Biochemist: The starting design is an antibody Fv against the addiction module toxin RelE from Coriobacteriia.

Target: MNYTEGFLDDAAAIWSERVKRSLVQALAALESFPEIGSTDVADSIRERYGSEVRKMTVGSFILVYEYDRTADEVWVYGLVPMRRAR

Starting design: VH: QVQLVESGGGVVRPGRSLRLSCAASGFTVSSYIMNWVRQAPGKGLEWVAYIGNDPNTKYYRDSVKGRFTISRDDSKNTLYLQMNSLRTEDTAVYYCARYYIGNFPYGENQSGMDVWGLGTTVTVSS VL: DIVMTQSPLSLSVTPGEPASISCRSSQSRVNSLAPRYLDWYLQKPGHSPQLLIYLISNRASGVPDRFSGSGSGTEYTLKISRVEAEDVGVYYCMQVRRSIATFGQGTKLEIK

Modelled complex:
Amino acid sequence: MNYTEGFLDDAAAIWSERVKRSLVQALAALESFPEIGSTDVADSIRERYGSEVRKMTVGSFILVYEYDRTADEVWVYGLVPMRRAR
Amino acid sequence: QVQLVESGGGVVRPGRSLRLSCAASGFTVSSYIMNWVRQAPGKGLEWVAYIGNDPNTKYYRDSVKGRFTISRDDSKNTLYLQMNSLRTEDTAVYYCARYYIGNFPYGENQSGMDVWGLGTTVTVSS
Amino acid sequence: DIVMTQSPLSLSVTPGEPASISCRSSQSRVNSLAPRYLDWYLQKPGHSPQLLIYLISNRASGVPDRFSGSGSGTEYTLKISRVEAEDVGVYYCMQVRRSIATFGQGTKLEIK
Repeated sequence: MNYTEGFLDDAAAIWSERVKRSLVQALAALESFPEIGSTDVADSIRERYGSEVRKMTVGSFILVYEYDRTADEVWVYGLVPMRRAR
Repeated sequence: QVQLVESGGGVVRPGRSLRLSCAASGFTVSSYIMNWVRQAPGKGLEWVAYIGNDPNTKYYRDSVKGRFTISRDDSKNTLYLQMNSLRTEDTAVYYCARYYIGNFPYGENQSGMDVWGLGTTVTVSS
Repeated sequence: DIVMTQSPLSLSVTPGEPASISCRSSQSRVNSLAPRYLDWYLQKPGHSPQLLIYLISNRASGVPDRFSGSGSGTEYTLKISRVEAEDVGVYYCMQVRRSIATFGQGTKLEIK
């Protein structure tokens, strides 16, 4: 599992312990089920993070990541409030 | 009531084919990760195949790759395992199992293979 | 290719006494930010497997509180604080990684 600095900054800004626990569980899910996330992402998210990204809901946020099946690598890019992920 | 019922097992000679079915009731198979798990007589559990909520996401144990195909028919709410080129070492009870991930949003929801069928027996012998 | 190794493979317990089953994952790398998807299952004689513990330490619905799971890294443990006759069967640990599920060999629990 690979984390960008952008994701680490996003995660560090989370104040809610409930959201933090949900994030930990989301990351566990990606380690075990890297293709569980939706490919139905907004164009703004694709422009910012790339065309091959997937999303998962974490509380009022979306977790943005990519799974490279050939390399078997998960890249976690960001944690974005849902209102900004349209 | 949530239930899984396997069928399609039988006795066949090596090299032949069988198709197993797993009919689901009380839930929609396309909303879950679905698995086939087998158990040879007197042996432990052995995972066989996985199909994701995205039906194009499929994984197999190495010993069955190229011979077995997992699939589902959402209109019939049914999971399948097509088993080709059967070998004696494929002899087992075959279970279908739902893997529930109650983690969106994450919290106190149960996860794991929480629903199992009763199994269907496949015997491959000459 | 993950291997899950259970110990012991068989144990015989006096009713009311504790039991402990260990499970080791051959996957040496640990994600410090996320726990493993590691479950425990019980297969009673003549029955299908049933979920006992999910995500290392959470009891499935209807599982008595005498069952507990713990562990981190490569080592995981299922404990039964007071074994009852209904606990007889084969216990399996199972890890999921990259959509591949791997079961341990099983631990048969019997009553003395």

How does it sit?

Structural biologist: It covers a target helix and the following loop. Numbering sequentially along each chain, VH I33, Y50, Y99 and I101 surround target F33, together with VL Y37 and V96. VL R97 and R98 form salt bridges with target E31, and VH Y59 hydrogen-bonds to target E35. All structures here are models, and every binding outcome is predicted from them rather than measured.

Biochemist: With that as the reference, what does VH Y99→V in CDR-H3 do?

Structural biologist: Computed binding stays about level, so the reference stands. Valine still touches target F33, suggesting that a smaller hydrophobic side chain suffices here.

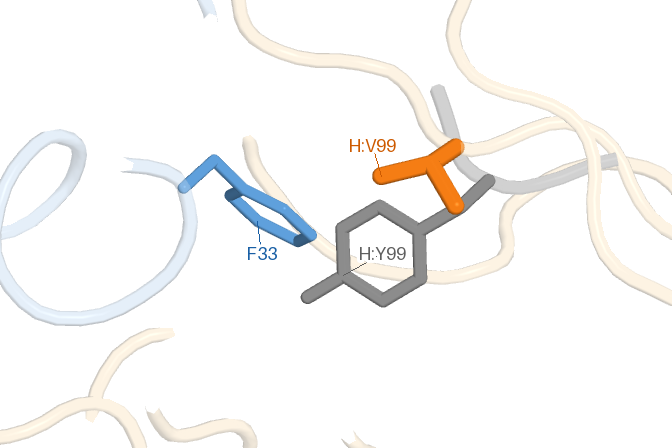
VH Y99→V beside target F33, with the old side chain gray, the new one orange and the target blue. Throughout, dashed lines are the polar contacts of just the one model drawn; the text follows the consensus of the predictions, so the two can differ.

Biochemist: What about VH N53→D in CDR-H2 with VH Y106→L in CDR-H3?

Structural biologist: The prediction is essentially unchanged. Aspartate gives up a marginal contact with target I36. Leucine trades tyrosine's packing on target M56 for packing and a backbone hydrogen bond at Q25, possibly an even exchange.

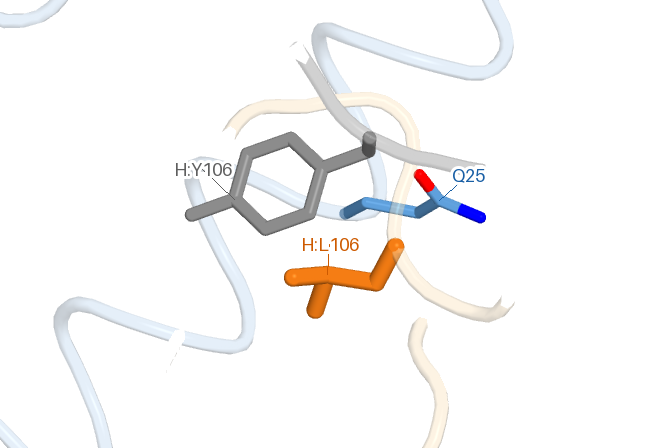
VH Y106→L near target Q25, with the old binder laid onto the new pose.

Biochemist: And VH Y106→L with VH Y50→F in CDR-H2?

Structural biologist: Again there is no clear predicted change, and neither pair is kept. Leucine behaves as before, while phenylalanine preserves the contact with target F33, so the hydroxyl of VH Y50 looks dispensable.

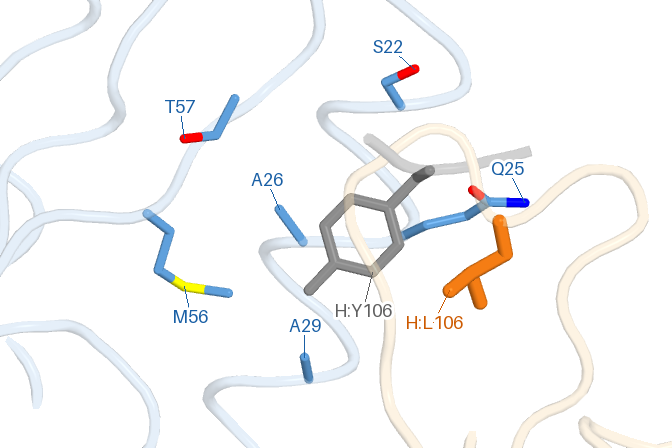
VH Y106→L with target Q25, M56 and nearby residues.

Biochemist: How does VH P105→A in CDR-H3 fare?

Structural biologist: Computed binding goes up, and this candidate becomes the reference. Proline only grazes target G59, whereas alanine rests against target T57 and makes a backbone-to-backbone hydrogen bond with it. Unlike proline, alanine has an amide hydrogen to donate, which may explain the gain. Neighbouring VH F104 also picks up target A26, A29 and V58, although the first two contacts appear in the neutral candidates too.

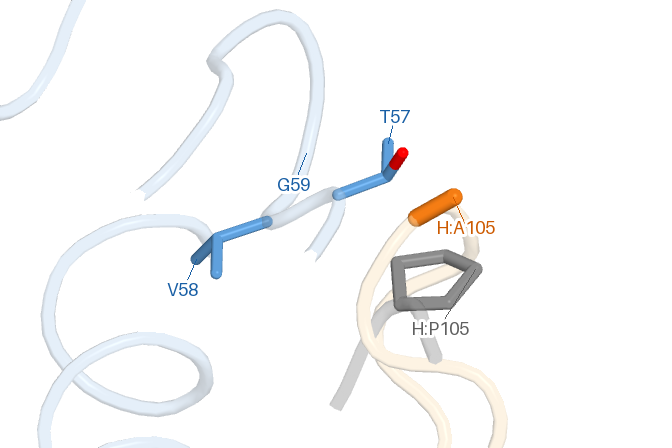
VH P105→A beside target T57, V58 and G59.

Biochemist: What comes of VH I101→V and Q110→E, both in CDR-H3?

Structural biologist: A predicted gain, and both edits join the reference. Valine is one carbon smaller but still meets target F33 and I36, while VH position 110 has no stable contact either way. The contacts don't explain the improvement, and neither edit can take sole credit.

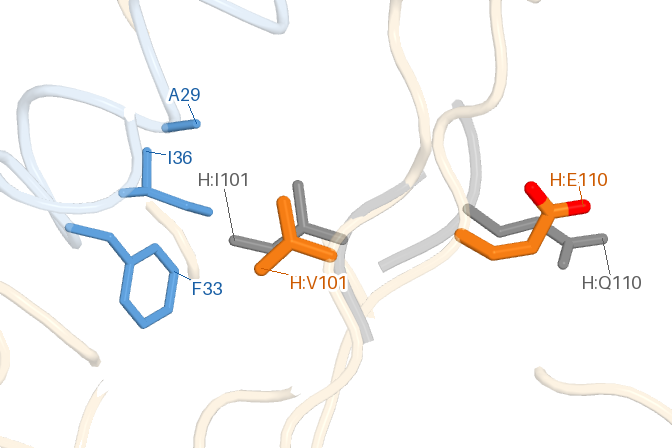
The VH I101→V and Q110→E candidate, with target A29, F33 and I36.

Biochemist: And VH I33→D in CDR-H1 with VH A105→Y?

Structural biologist: That candidate is predicted to bind far worse and is dropped. It has no reliable pose, so any explanation is tentative. Aspartate would put a charge where isoleucine meets the ring of target F33, and tyrosine might crowd the backbone pairing with target T57.

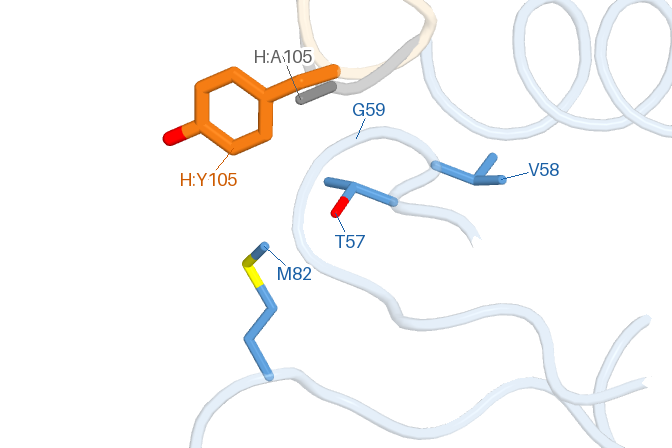
VH A105→Y with target T57, V58, G59 and M82.

Biochemist: What about VH D54→E in CDR-H2 with VH F104→E in CDR-H3?

Structural biologist: Computed binding goes down sharply. In the reference, VH F104 lies across target Q25, A26, A29, M56 and V58 and pairs its backbone with G59. Glutamate touches target S22 instead, and VH A105 loses its hold on target T57. A carboxylate probably suits that largely nonpolar patch poorly. VH position 54 stays marginal in both models, though its share cannot be separated.

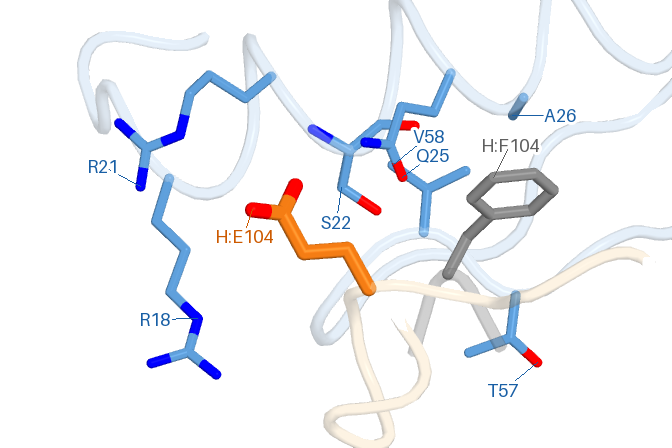
VH F104→E with target S22, Q25, A26, T57 and V58.

Biochemist: In CDR-L1, what do VL A34→S and P35→S do?

Structural biologist: They bring a large predicted gain and are carried into the reference. Both original residues contact target A28. Now VL S34 lies against target E31, VL S35 has no steady contact, and VL L33 and R36 take over at target A28. VH Y59 also adds packing on target E35. Removing proline may let the loop settle better, but the edits are only seen together.

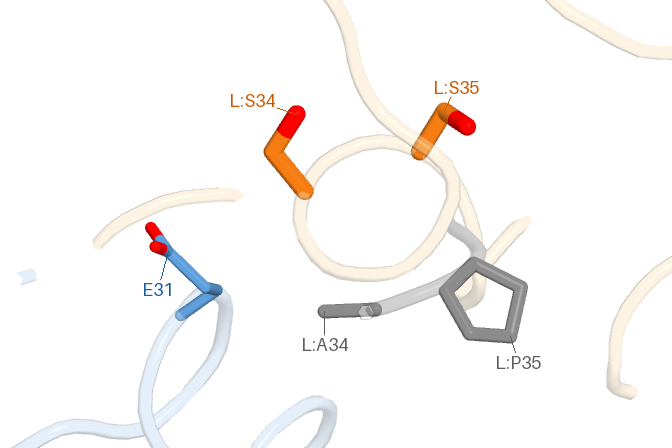
VL A34→S and P35→S near target E31, with the old binder laid onto the new pose.

Biochemist: How about VH Y59→R in CDR-H2 with VH F104→P?

Structural biologist: The predicted loss is large, so the reference holds. Arginine replaces tyrosine's hydrogen bond and packing at target E35 with a salt bridge, but also approaches the like charge of target R69. Proline retains target Q25, A26 and M56 while losing A29, V58 and the backbone bond to G59. Either edit could be costly.

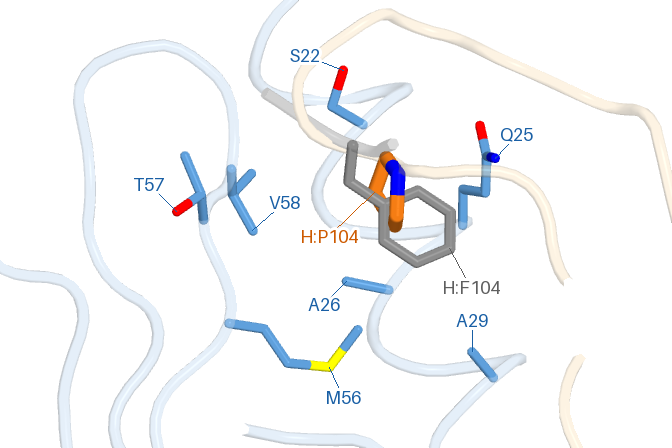
VH F104→P with target Q25, A26, A29, M56 and V58.

Biochemist: And VL R36→D in CDR-L1 with VL V96→G in CDR-L3?

Structural biologist: Computed binding falls a long way. Aspartate scarcely reaches target A28, where arginine packs. Glycine keeps the backbone hydrogen bond to target S32 but has no side chain to lay against S32 and F33. The pose shifts and VH I33 leaves target F33, so the lost packing may help seat the whole Fv.

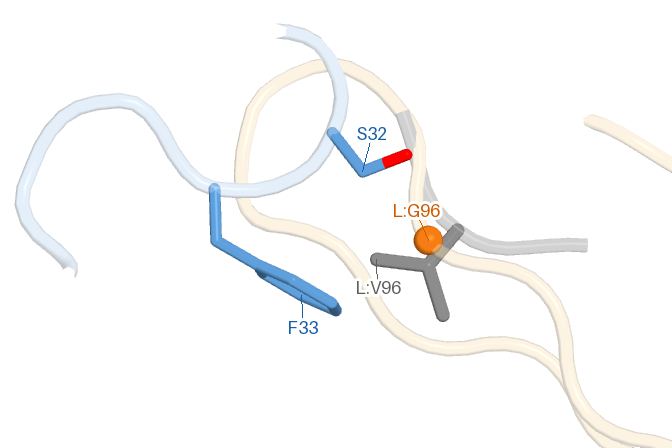
VL V96→G beside target S32 and F33.

Biochemist: What happens when VH Y59→R comes with VL L33→N in CDR-L1?

Structural biologist: It is predicted to bind much worse than the reference. Arginine again sits near both E35 and R69 of the target, and the polar asparagine loses leucine's contact with target A28. Both candidates with this arginine fare badly, which is consistent with charge repulsion, but neither isolates it.

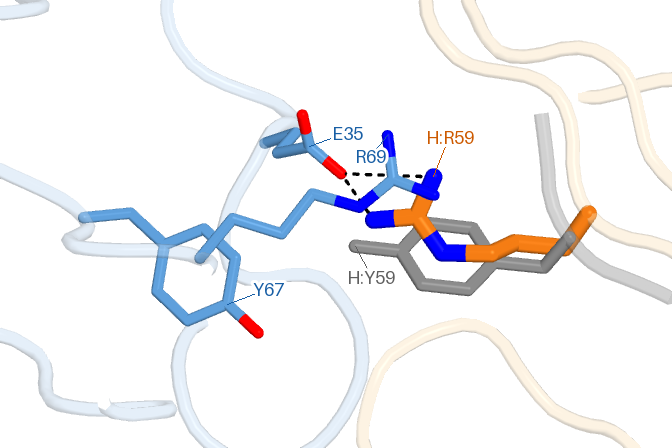
VH Y59→R with target E35, Y67 and R69.

Biochemist: What about VH G107→L in CDR-H3 with VL Y37→T in CDR-L1?

Structural biologist: That gives a large predicted loss. Tyrosine spans target A28, A29, S32 and F33, while threonine manages only A28 and a hydrogen bond to S32. Leucine reaches target R18, V19, S22 and G59, where glycine hardly touches anything. That extra bulk may fail to compensate, or may itself disturb the fit.

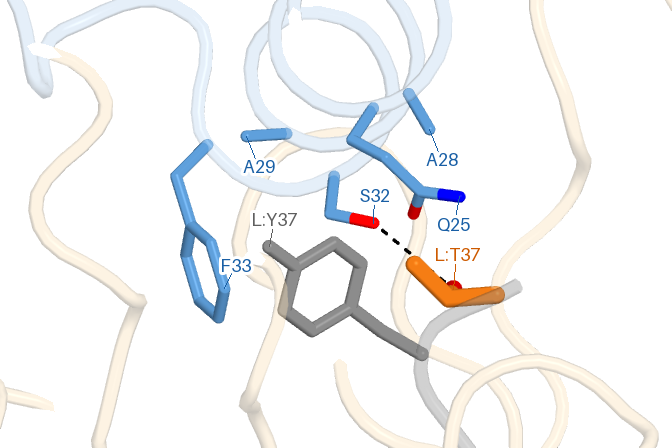
VL Y37→T with target A28, A29, S32 and F33.

Biochemist: And VH E108→H in CDR-H3 with VL Y37→V?

Structural biologist: Computed binding drops steeply here too. Valine retains only target S32, and histidine loses glutamate's faint contact with target Q25. Both candidates suggest that smaller side chains cannot match the reach of the VL Y37 ring, although each carries another edit.

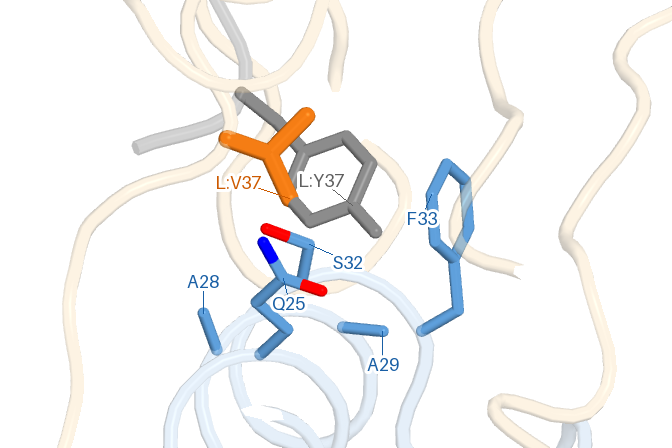
VL Y37→V with target A28, A29, S32 and F33.

Biochemist: What does VL R98→Y in CDR-L3 do alone?

Structural biologist: It causes a large predicted loss. Tyrosine keeps the backbone pairing with target E31 and S32 and packs broadly, but forfeits arginine's salt bridges to E31 and D72 and its side-chain hydrogen bonds to their backbones. New hydrogen bonds from CDR-L1 to target E31 don't make up for it, so this acidic site appears to want a positive charge.

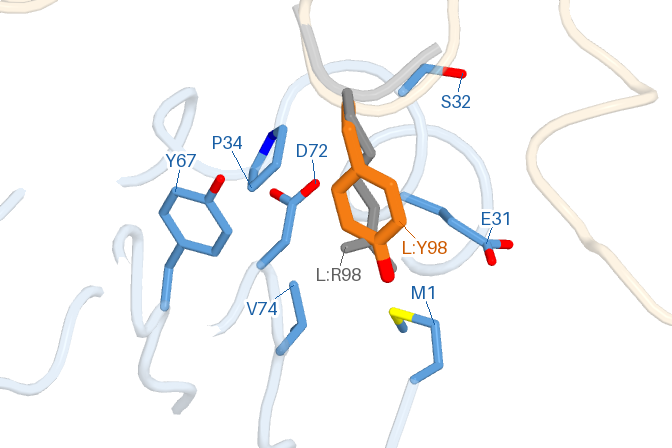
VL R98→Y with target E31, S32, P34, Y67 and D72.

Biochemist: And VL L33→Y with VL S99→M in CDR-L3?

Structural biologist: The pair is predicted to bind far worse. Tyrosine keeps target A28 and adds V24 and L27. Methionine keeps the backbone bond to target S32 and adds F33, P34 and E35. These added contacts don't account for the loss, though the bulkier side chains might introduce strain.

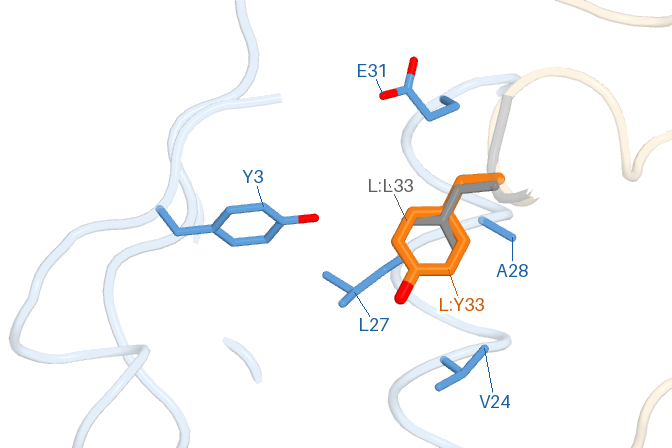
VL L33→Y with target V24, L27, A28 and nearby residues.

Biochemist: Which design ranks best overall?

Structural biologist: The one carrying VH I101→V, P105→A and Q110→E with VL A34→S and P35→S. It is predicted to bind far better than the start, and its interface is modelled with confidence.

Final design: VH: QVQLVESGGGVVRPGRSLRLSCAASGFTVSSYIMNWVRQAPGKGLEWVAYIGNDPNTKYYRDSVKGRFTISRDDSKNTLYLQMNSLRTEDTAVYYCARYYVGNFAYGENESGMDVWGLGTTVTVSS VL: DIVMTQSPLSLSVTPGEPASISCRSSQSRVNSLSSRYLDWYLQKPGHSPQLLIYLISNRASGVPDRFSGSGSGTEYTLKISRVEAEDVGVYYCMQVRRSIATFGQGTKLEIK

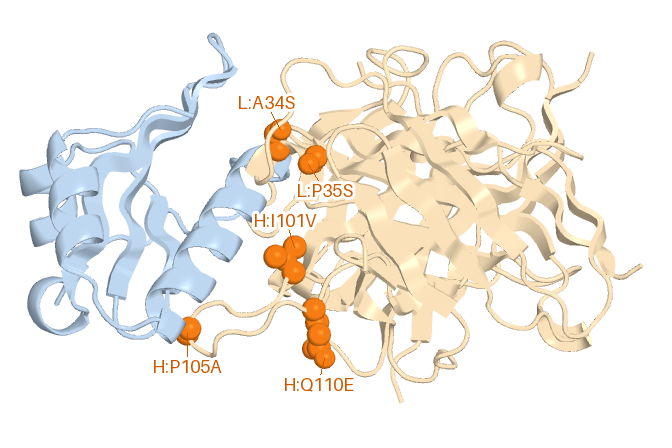
The final complex, with the target pale blue, the binder pale orange and side chains that differ from the start as orange spheres.

Biochemist: So what does this target want from a binder?

Structural biologist: The predictions favor a hydrophobic surround for target F33, built from VH I33, Y50, Y99 and V101 and VL Y37 and V96, with phenylalanine tolerated at VH 50 and valine at VH 99. They favor an aromatic VH F104 against the target helix, M56 and V58, followed by a small residue whose backbone can pair with target T57. VL R98 supplies positive charge for target E31 and D72, VH Y59 offers target E35 a neutral hydrogen-bond partner, and serines at VL 34 and 35 work well together.

The clearest thing to avoid is trading away the VL R98 salt bridges. Paired edits also argue against acids on the nonpolar patches, proline at VH 104, arginine near target R69, shrinking VL Y37 or V96, and enlarging VL 33 and 99 together. More contacts alone do not ensure better computed binding.